# Mutating a nanobody against shikimate kinase

The starting design was a 119-residue nanobody modelled against shikimate kinase from Eubacteriales. It sat across a mostly helical surface of the enzyme, using all three CDR loops and part of its framework.

Target sequence: MRTIFLIGFMGCGKTTVSLELGSKLKLPVIDSDQLVEEREHKKIRDIFSGSGEEYFRRAETLALKETAGKPAVVSCGGGAVLREENVEIMKREGTVIWLTATPQTILERCSKSNDRPILNGHMNVEYIEGLMRERERHYRAAADLAVETDGKTAGAIAEEIVNWVKR

Starting nanobody: EVQLLESGGGEVQPGGSLRLSCAASGFTSTNPSMSWYRQAPGKQREWVSHIKSGGSTYYAESVKGRFTISRDNAKNTLYLQMSSLRAEDTAVYYCARLLGKDSKPFPVWGQGTLVTVKP

Computed backbone of the complex, before any changes:
């Protein structure tokens, strides 16, 4: 089984879906953001403030390279698709699944945590919608499949993905 | 070498509570993400709960509102507080480490601890 990459805006459900999917497929689950944090010994928020976004994006690419080619479910950071090299790795090494959600759903899911630097200080639907529009073409270009998450349980979403990858 | 050791399982009546522990050793990174899974007799192993290194928690729909995952970083111990237990919660419960800088095969699983909810 090739690598399955989950992409999507933060708060789209990547974490819970990846855990459900990994359980159903009996695959390890890898979170690329957490790999970066472990490698750098810093939270992503502190990497941004201390070293800047470009440094973080390079570290993100390295984390993806380390995970690519493994039979695993990889939860990718919401900005991973912004770098063409990352998209090339994902499309070469696996199946790319885009989890979509409305800006309202994203706001509701993200309200419990402010550990994403790009959202800090800007928790409103209009700002989130703007960021999502900026990224939409990148997600669409990277994805082999788009799956709507609004109103669905993580288990139902994971089952939809299982059915598609086993077709 | 990373090792995970679950404890705290046992027999409990419906509506009862148990607290599971997972002692972790052999880690070289701090506060890794950790999960609980369970496997009922004759069933597939299923995800139960997850805690990220940053402290965010996640729950399967079947346990939301009844189970609480937590962690004591000083003791390298993961917990699952289970309440309002039901017969369908009967299973062997496993903790798992999903990620790590040490490049050991992942996920790493414990041996499991049995929870039995008796009528």
């Amino acid at each position: 089984m090739r690598t399955i990459f989950l992409i999507g805006f933060m708060g789209c459900g990547k974490t819970t879906v990846s855990l459900e999917l990994g359980s159903k497929l009996k695959l390890p689950v890898i979170d690329s953001d957490q790999l970066v944090e472990e490698r750098e010994h810093k939270k992503i928020r502190d990497i941004f403030s201390g070293s800047g976004e470009e440094y973080f994006r390079r570290a993100e690419t390295l984390a993806l390279k380390e995970t690519a080619g493994k039979p695993a479910v990889v939860s990718c950071g919401g900005g991973a698709v912004l770098r063409e090299e990352n998209v090339e790795i994902m499309k070469r090494e696996g199946t790319v699944i885009w989890l979509t959600a409305t800006p309202q759903t994203i706001l509701e899911r993200c309200s419990k945590s402010n550990d994403r630097p790009i959202l800090n200080g800007h928790m409103n639907v209009e700002y989130i919608e703007g960021l999502m529009r900026e990224r939409e073409r990148h997600y669409r270009a990277a994805a082999d499949l788009a799956v709507e998450t609004d109103g669905k349980t993580a288990g139902a979403i994971a089952e939809e993905i299982v059915n598609w990858v086993k077709r | 070498e990373v090792q995970l050791l679950e404890s705290g399982g046992g027999e409990v009546q419906p509506g009862g509570s148990l607290r599971l522990s997972c002692a972790a050793s052999g880690f070289t990174s701090t506060n890794p993400s950790m999960s609980w899974y369970r496997q009922a007799p004759g069933k597939q192993r299923e995800w139960v709960s997850h805690i990220k290194s940053g402290g965010s928690t996640y729950y399967a729909e079947s346990v939301k509102g009844r189970f609480t995952i937590s962690r004591d970083n000083a003791k390298n111990t993961l917990y699952l507080q289970m309440s309002s237990l039901r017969a369908e919660d009967t299973a062997v419960y496993y903790c798992a480490r999903l990620l790590g800088k040490d490049s050991k095969p992942f996920p790493v699983w414990g041996q499991g601890t049995l929870v039995t909810v008796k009528p």

Every verdict on binding here came from a predicted interface, so structures and outcomes alike were computed rather than measured. Numbering is sequential along each chain, with no antibody scheme applied.

In CDR2, Lys52 hydrogen-bonded to target Thr15 and formed a salt bridge with target Asp31, while His50 lay against target Leu19. Ser33 in CDR1 hydrogen-bonded to target Gln34. In CDR3, Arg97 paired with target Glu38 and Leu99 rested on target Ile30. Framework Trp47 covered target Leu19 and Glu20.

Each mutant was made from the best design at that point, which I call the parent sequence.

## K52L/S56R

Both mutations were in CDR2. Lys52 had contacted target Thr15, Asp31 and Gln34, whereas Ser56 had no steady partner. If this pair were introduced, binding would probably be severely compromised.

The mutant could not be placed reliably on the target and was dropped. Leucine can make neither the lysine's hydrogen bond nor its salt bridge, a likely cause, although the added arginine could have contributed.

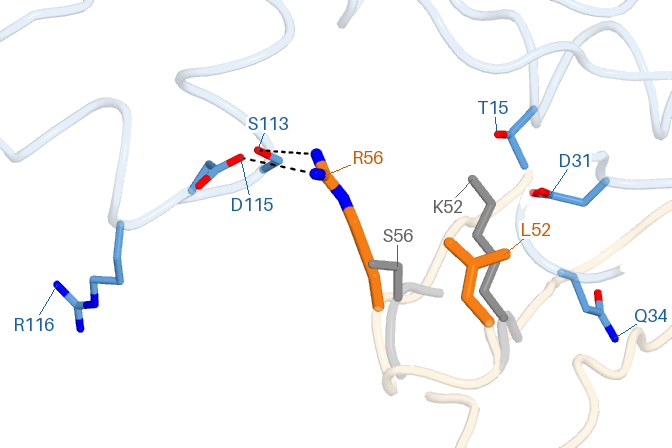
K52L/S56R near target Thr15, Asp31 and Asp115, with old side chains in gray, new ones in orange and target residues in blue. Here and below, any dashes link polar atoms that lie close in one sampled model; some don't hold up in repeat predictions, and the text doesn't count them.

## G54S/G100R/K101L

Gly54 in CDR2 had grazed target Lys43. In CDR3, Gly100 had grazed target Glu38, and Lys101 had hydrogen-bonded to target His41. With all three mutations present, the nanobody's hold was predicted to tighten.

Ser54 hydrogen-bonded to target Asp115, Leu101 settled against target Leu35, and binder Ser53 gained a hydrogen bond to target Gln34. Arg100 had no consistent contact, though its charge may have suited the acidic residues nearby. No single mutation could be credited, and all three entered the parent sequence.

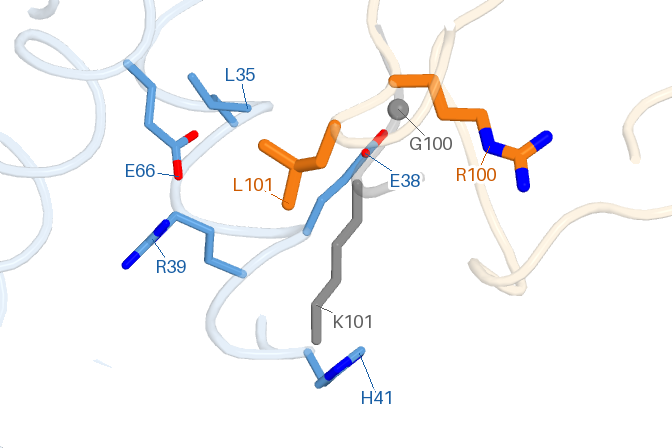
K101L and G100R with target Leu35, Glu38, His41 and Glu66.

## K52N/R100G

Lys52, still engaged with target Thr15 and Asp31, became asparagine, and the unpartnered Arg100 returned to glycine. When this pair was examined, computed binding was greatly diminished.

No dependable binding mode emerged, so the parent sequence stayed. Asparagine can donate hydrogen bonds, but it is short and neutral, and probably could not replace a lysine reaching toward an aspartate. Removing Arg100 may also have mattered.

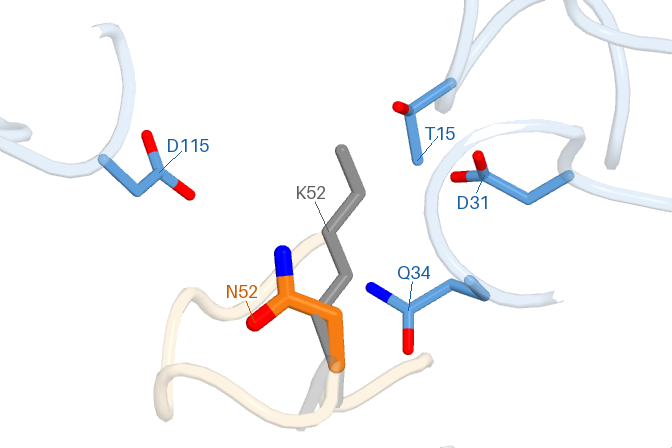
K52N laid onto the earlier design's pose, with target Thr15, Asp31 and Gln34.

## S33R/K52N

This mutant combined K52N with an arginine in place of CDR1 Ser33, which had nestled against target Gln34 and hydrogen-bonded to it. Its predicted affinity appeared far lower than that of the parent sequence.

Again the complex was too uncertain to read, and the mutant was set aside. A positive charge at position 33 apparently did not compensate for losing the one at 52, and arginine may have crowded the space that serine had occupied.

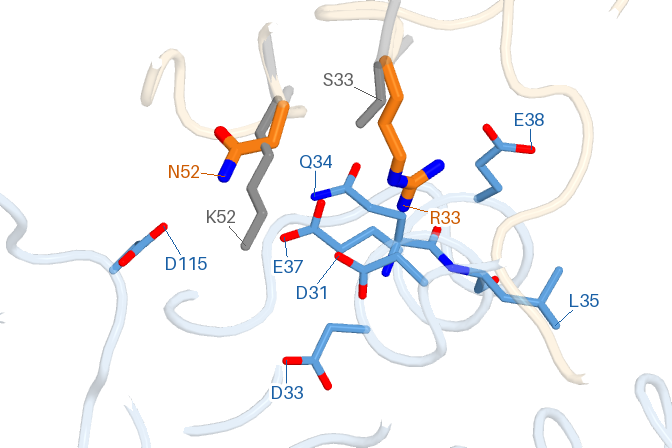
S33R/K52N superimposed on the earlier design's pose, beside target Asp31, Gln34 and Glu37.

## H50F

His50 in CDR2 had leaned on Leu19 in a target helix. Were the nanobody to take on H50F, the expected result would be a large loss of binding.

The contacts did not explain this. Phe50 kept target Leu19 and added Thr15, while binder Leu99 traded target Gln34 for Pro28 and binder Leu101 reached target Lys70. Histidine's smaller size or polar ring may have mattered. His50 was retained, a reminder that added contacts need not mean a better fit.

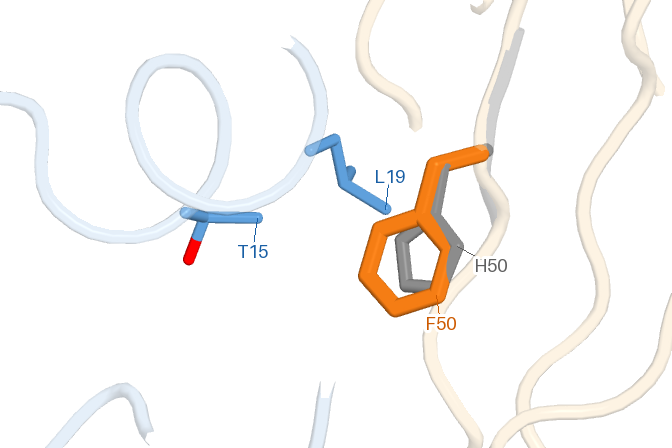
H50F with target Thr15 and Leu19.

## S54K/L99K

Ser54 had hydrogen-bonded to target Asp115, and CDR3 Leu99 had lain across target Ile30, Asp31 and Gln34. If both became lysine, binding would probably be badly impaired.

The mutant had no credible docked arrangement and was discarded. Although both sites were near target aspartates, Lys99 plausibly put a charge where a nonpolar side chain had covered the target's strand. The share due to Lys54 could not be separated.

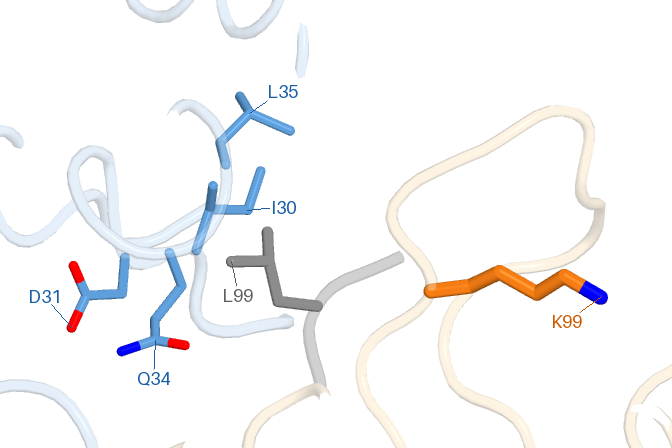
L99K laid onto the earlier design's pose, with target Ile30, Asp31, Gln34 and Leu35.

## S35V/L99T

Here Leu99, on that same patch, became threonine, and CDR1 Ser35, which had only brushed target Leu19, became valine. With both in place, the modelled hold loosened sharply.

Val35 made fuller contact with target Leu19, but Thr99 only skimmed target Val29 and Ile30. Contacts gained elsewhere, including a hydrogen bond from binder Trp47 to target Glu20, did not save the mutant. Together with L99K, this suggested that position 99 needed nonpolar bulk, though neither mutation was tested alone.

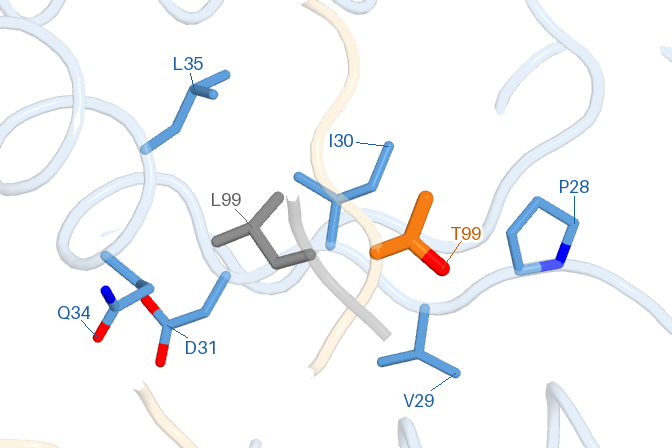
L99T with target Val29, Ile30, Asp31 and Gln34.

## L98M

Leu98 in CDR3 had made only glancing contact with target Leu19 and Val29. Methionine was examined there, and predicted binding was enhanced.

Met98 fitted against target Pro28 and Val29, probably because its longer, flexible side chain reached a nonpolar surface that branched leucine could not cover. This apparently outweighed binder Ser53 losing its bond to target Gln34 and binder Leu99 leaving target Ile30. L98M was carried forward.

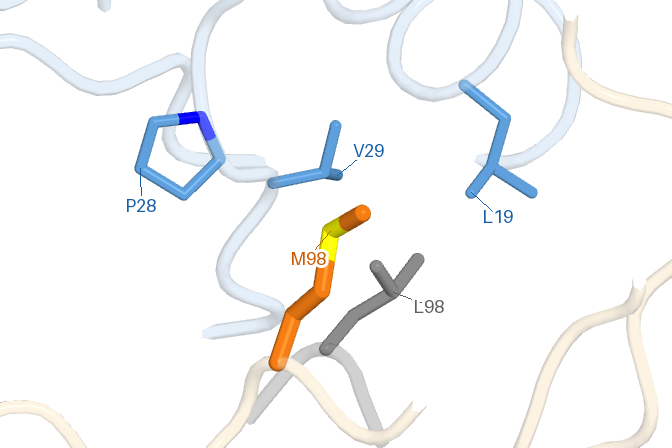
L98M with target Leu19, Pro28 and Val29.

## S33R/S54D

Ser33 had kept its hydrogen bond to target Gln34, while Ser54 now lay at the edge of target Asp115. The double mutant's computed affinity seemed much lower than that of the parent sequence.

It gave no trustworthy complex and was not kept. Crowding by Arg33 was again plausible, and Asp54 would have brought a negative charge toward the target's aspartate.

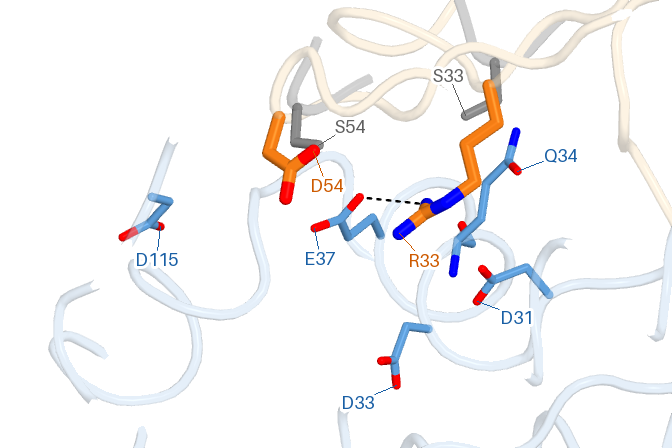
S33R/S54D with target Asp31, Gln34, Glu37 and Asp115.

## S33H/H50I/S56Y

In the parent sequence, Ser33 and Ser56 hydrogen-bonded to target Gln34 and Asp115 respectively, and His50 touched target Leu19. Were all three replaced in this way, a steep loss of binding would be expected.

His33 hydrogen-bonded to target Asp31, Ile50 still met target Leu19, and Tyr56 rested on target Ser113. Both serine hydrogen bonds were gone, as was a backbone bond between binder Arg45 and target Ser23. The larger side chains at 33 and 56 may have disturbed the seating, but losing His50 was also suspect. None was adopted.

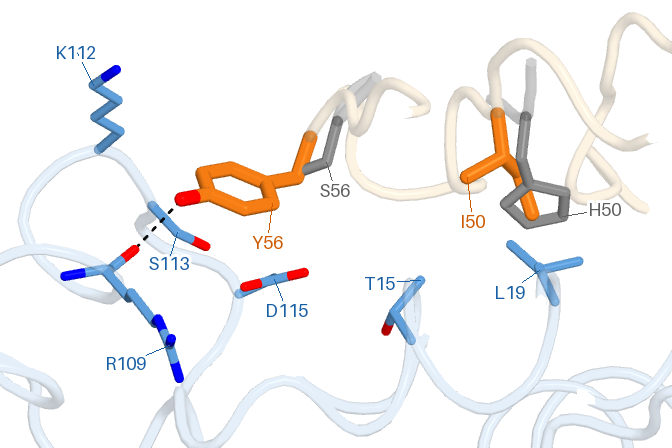
S56Y and H50I with target Thr15, Leu19, Ser113 and Asp115.

## S54D/M98L

Ser54 had lightly touched target Asp115, and Met98 had covered target Pro28 and Val29. If these two mutations were made, binding would probably be weakened.

Asp54 sat close to the like-charged target Asp115, Leu98 scarcely reached target Val29, and binder Phe106 lost target Pro28. Charge repulsion and poorer packing were both reasonable explanations, the latter agreeing with the L98M result. The parent sequence stood.

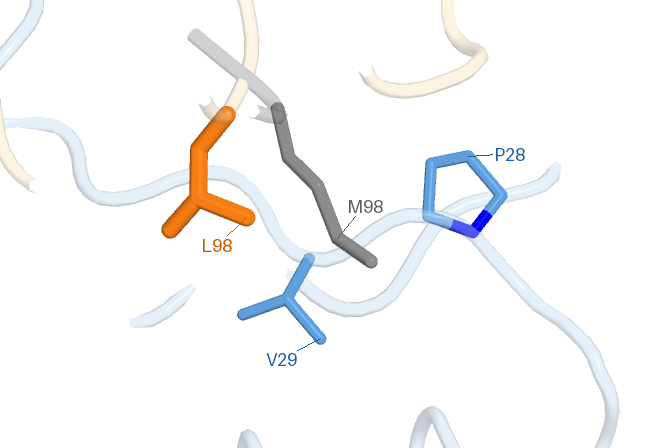
M98L with target Pro28 and Val29.

## K52N/F106L

Lys52 had held target Thr15 and Asp31, and CDR3 Phe106 had lain over target Pro28 and Ile30. Provided both mutations were present, the grip was predicted to slacken drastically.

No reliable pose was found, and the mutant was rejected. The smaller leucine may have cost some packing, but every mutant lacking Lys52 had now behaved this way whatever accompanied it, which pointed toward the lysine.

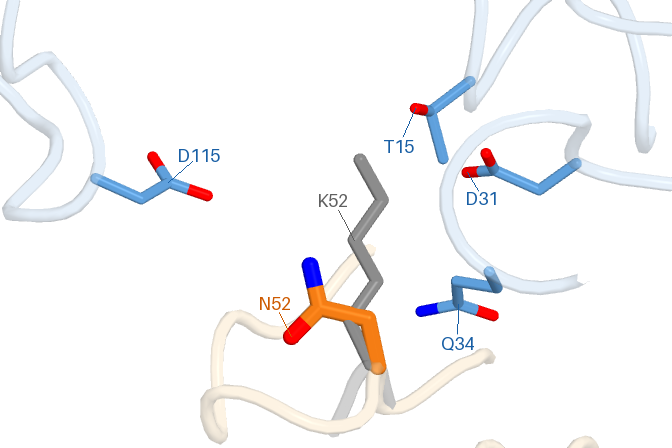
K52N placed on the earlier design's pose, near target Thr15, Asp31 and Asp115.

## S54G/L101K

Both positions returned to their starting residues. Ser54 had been marginal at target Asp115, while Leu101 had by now moved against target Ile30, Glu66 and Thr67. On examination, the pair enhanced modelled binding.

Gly54 grazed target Lys43 and Lys101 had no steady partner, so their own contacts explained little. The pose shifted, however. Binder Arg100 formed a salt bridge with target Glu66, binder Pro105 met target Ile30, and framework Gln44 hydrogen-bonded to the backbone of target Ser23, while binder Phe106 left target Pro28. The gain probably came from this reseating, and the mutant became the parent sequence.

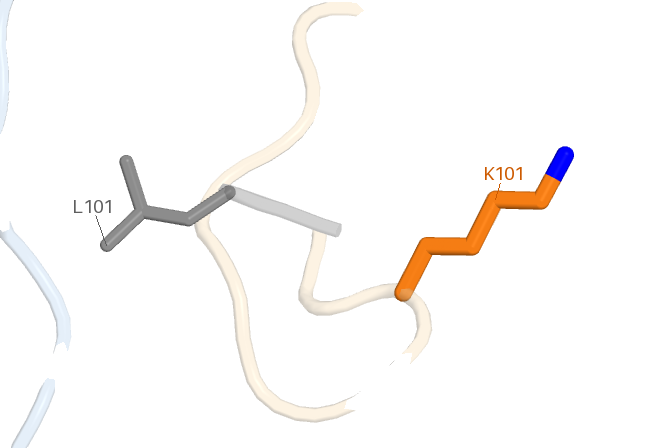
L101K with the old binder laid onto the new pose and no target residue near enough to draw.

## D102N

Asp102 in CDR3 had made no lasting contact with the target. The mutant's predicted affinity seemed about the same as that of the parent sequence.

Asn102 was equally unengaged, and the loss of binder Gln44's hydrogen bond had no evident cost. The charge at position 102 apparently mattered little, and the parent sequence was unchanged.

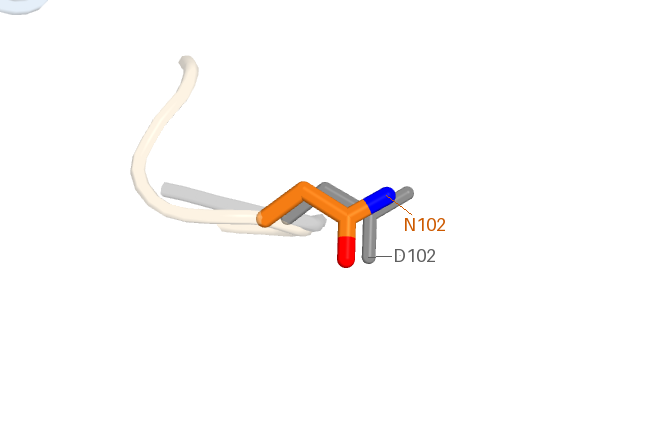
D102N, with no target residue close enough to be drawn.

## S56T/R97I

Ser56 had just reached target Asp115, and CDR3 Arg97 had formed a salt bridge with target Glu38. Were the nanobody to carry both mutations, the prediction would be a major loss of binding.

Thr56 gained a hydrogen bond to target Asp115, but Ile97 found no stable partner. The missing salt bridge was the likelier cause, although it was not tested separately. Neither mutation was kept.

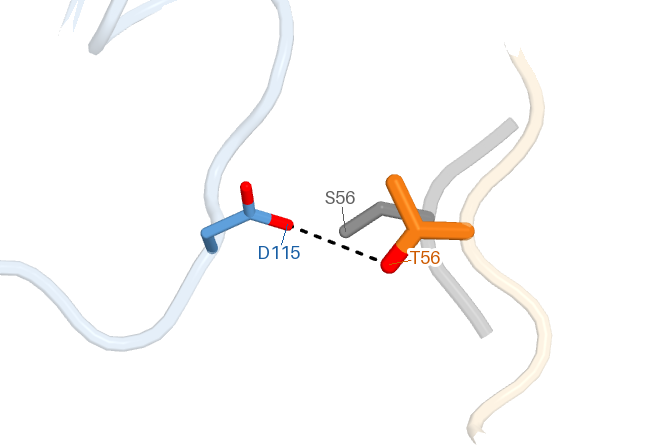
S56T with target Asp115.

## D102N/S103R

In CDR3, Asp102 had no regular partner, while Ser103 had touched target Glu66. If both were mutated in this way, binding would probably be improved.

Asn102 remained free, and Arg103 lay against target Glu66. Binder Pro105 took over contact with target Leu35 from binder Arg100. Because D102N alone had been neutral on the same parent sequence, S103R probably supplied the gain. A long, positive side chain should suit the glutamate, although no salt bridge from Arg103 was seen. Both mutations were carried forward.

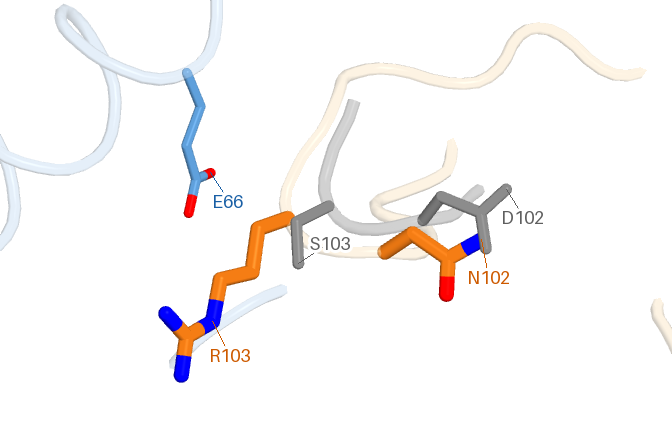
D102N/S103R with target Glu66.

## G54D/R100E/K104P

Gly54 had skirted target Asn114 and Asp115. Arg100 had paired with target Glu66 while lying near the like-charged target Arg39, and Lys104 had hydrogen-bonded to the backbone of target Ala68. The triple mutant's computed affinity appeared far below that of the parent sequence.

It could not be docked with confidence and was dropped. Asp54 and Glu100 may have been repelled by target Asp115 and Glu66, while proline removed a hydrogen-bond donor and may have distorted CDR3.

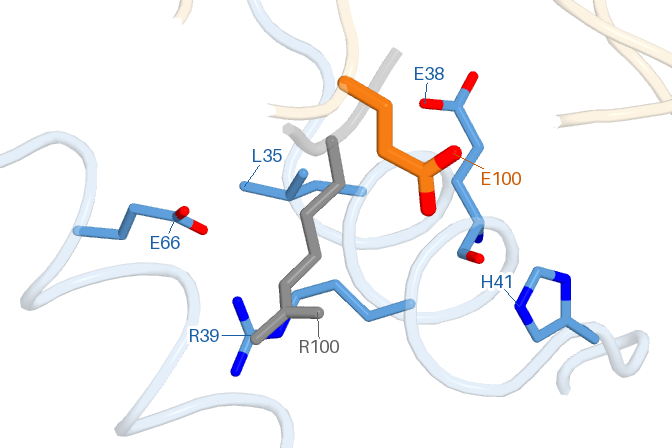
R100E with target Glu38, Arg39 and Glu66.

## L98M/G100R/D102N/S103R

The best design overall carried these four CDR3 mutations and was predicted to bind far better than the start, with a confidently modelled interface.

Final nanobody: EVQLLESGGGEVQPGGSLRLSCAASGFTSTNPSMSWYRQAPGKQREWVSHIKSGGSTYYAESVKGRFTISRDNAKNTLYLQMSSLRAEDTAVYYCARMLRKNRKPFPVWGQGTLVTVKP

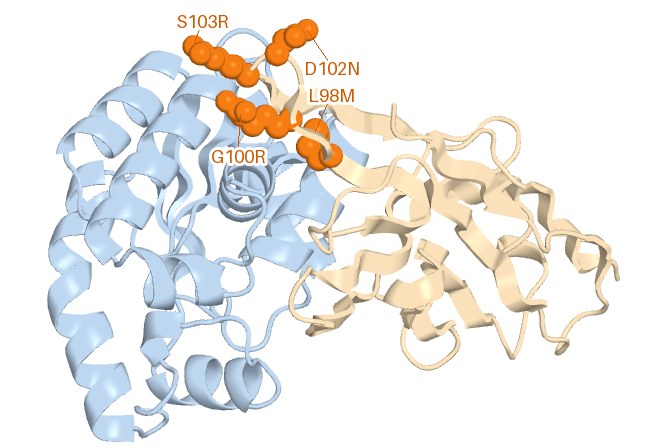
The whole final complex, with the target in pale blue, the binder in pale orange and side chains that differ from the start as orange spheres.

## What the predictions favored

Around target Thr15, Leu19 and Gln34, the predictions favored keeping the binder's original residues: a long, positive lysine at 52, histidine at 50 and a small, hydrogen-bonding serine at 33. Only His50 was tested alone. Lys52 still bonded to target Thr15 in the final complex, but no longer bridged to target Asp31 and lay near target Arg116, so its value may have gone beyond charge pairing. Binder Trp47 and Tyr58 supplied aromatic packing on the helix bearing target Thr15 and Leu19, while binder Ser53 and Arg97 engaged target Glu37 and Glu38.

In CDR3, the preference was for methionine at 98, leucine at 99, and arginines at 100 and 103 facing target Glu66. The nonpolar contacts moved with the pose: in the end, Met98 made a backbone hydrogen bond to target Gln34, Leu99 was no longer a main contact, and binder Pro105 covered target Ile30 and Leu35.

The predictions disfavored mutants that replaced binder His50, Lys52 or Arg97, enlarged position 33, made position 99 polar, or put acidic side chains at 54 or 100. Most of those mutations came in combinations, so they are best read as cautions about each position.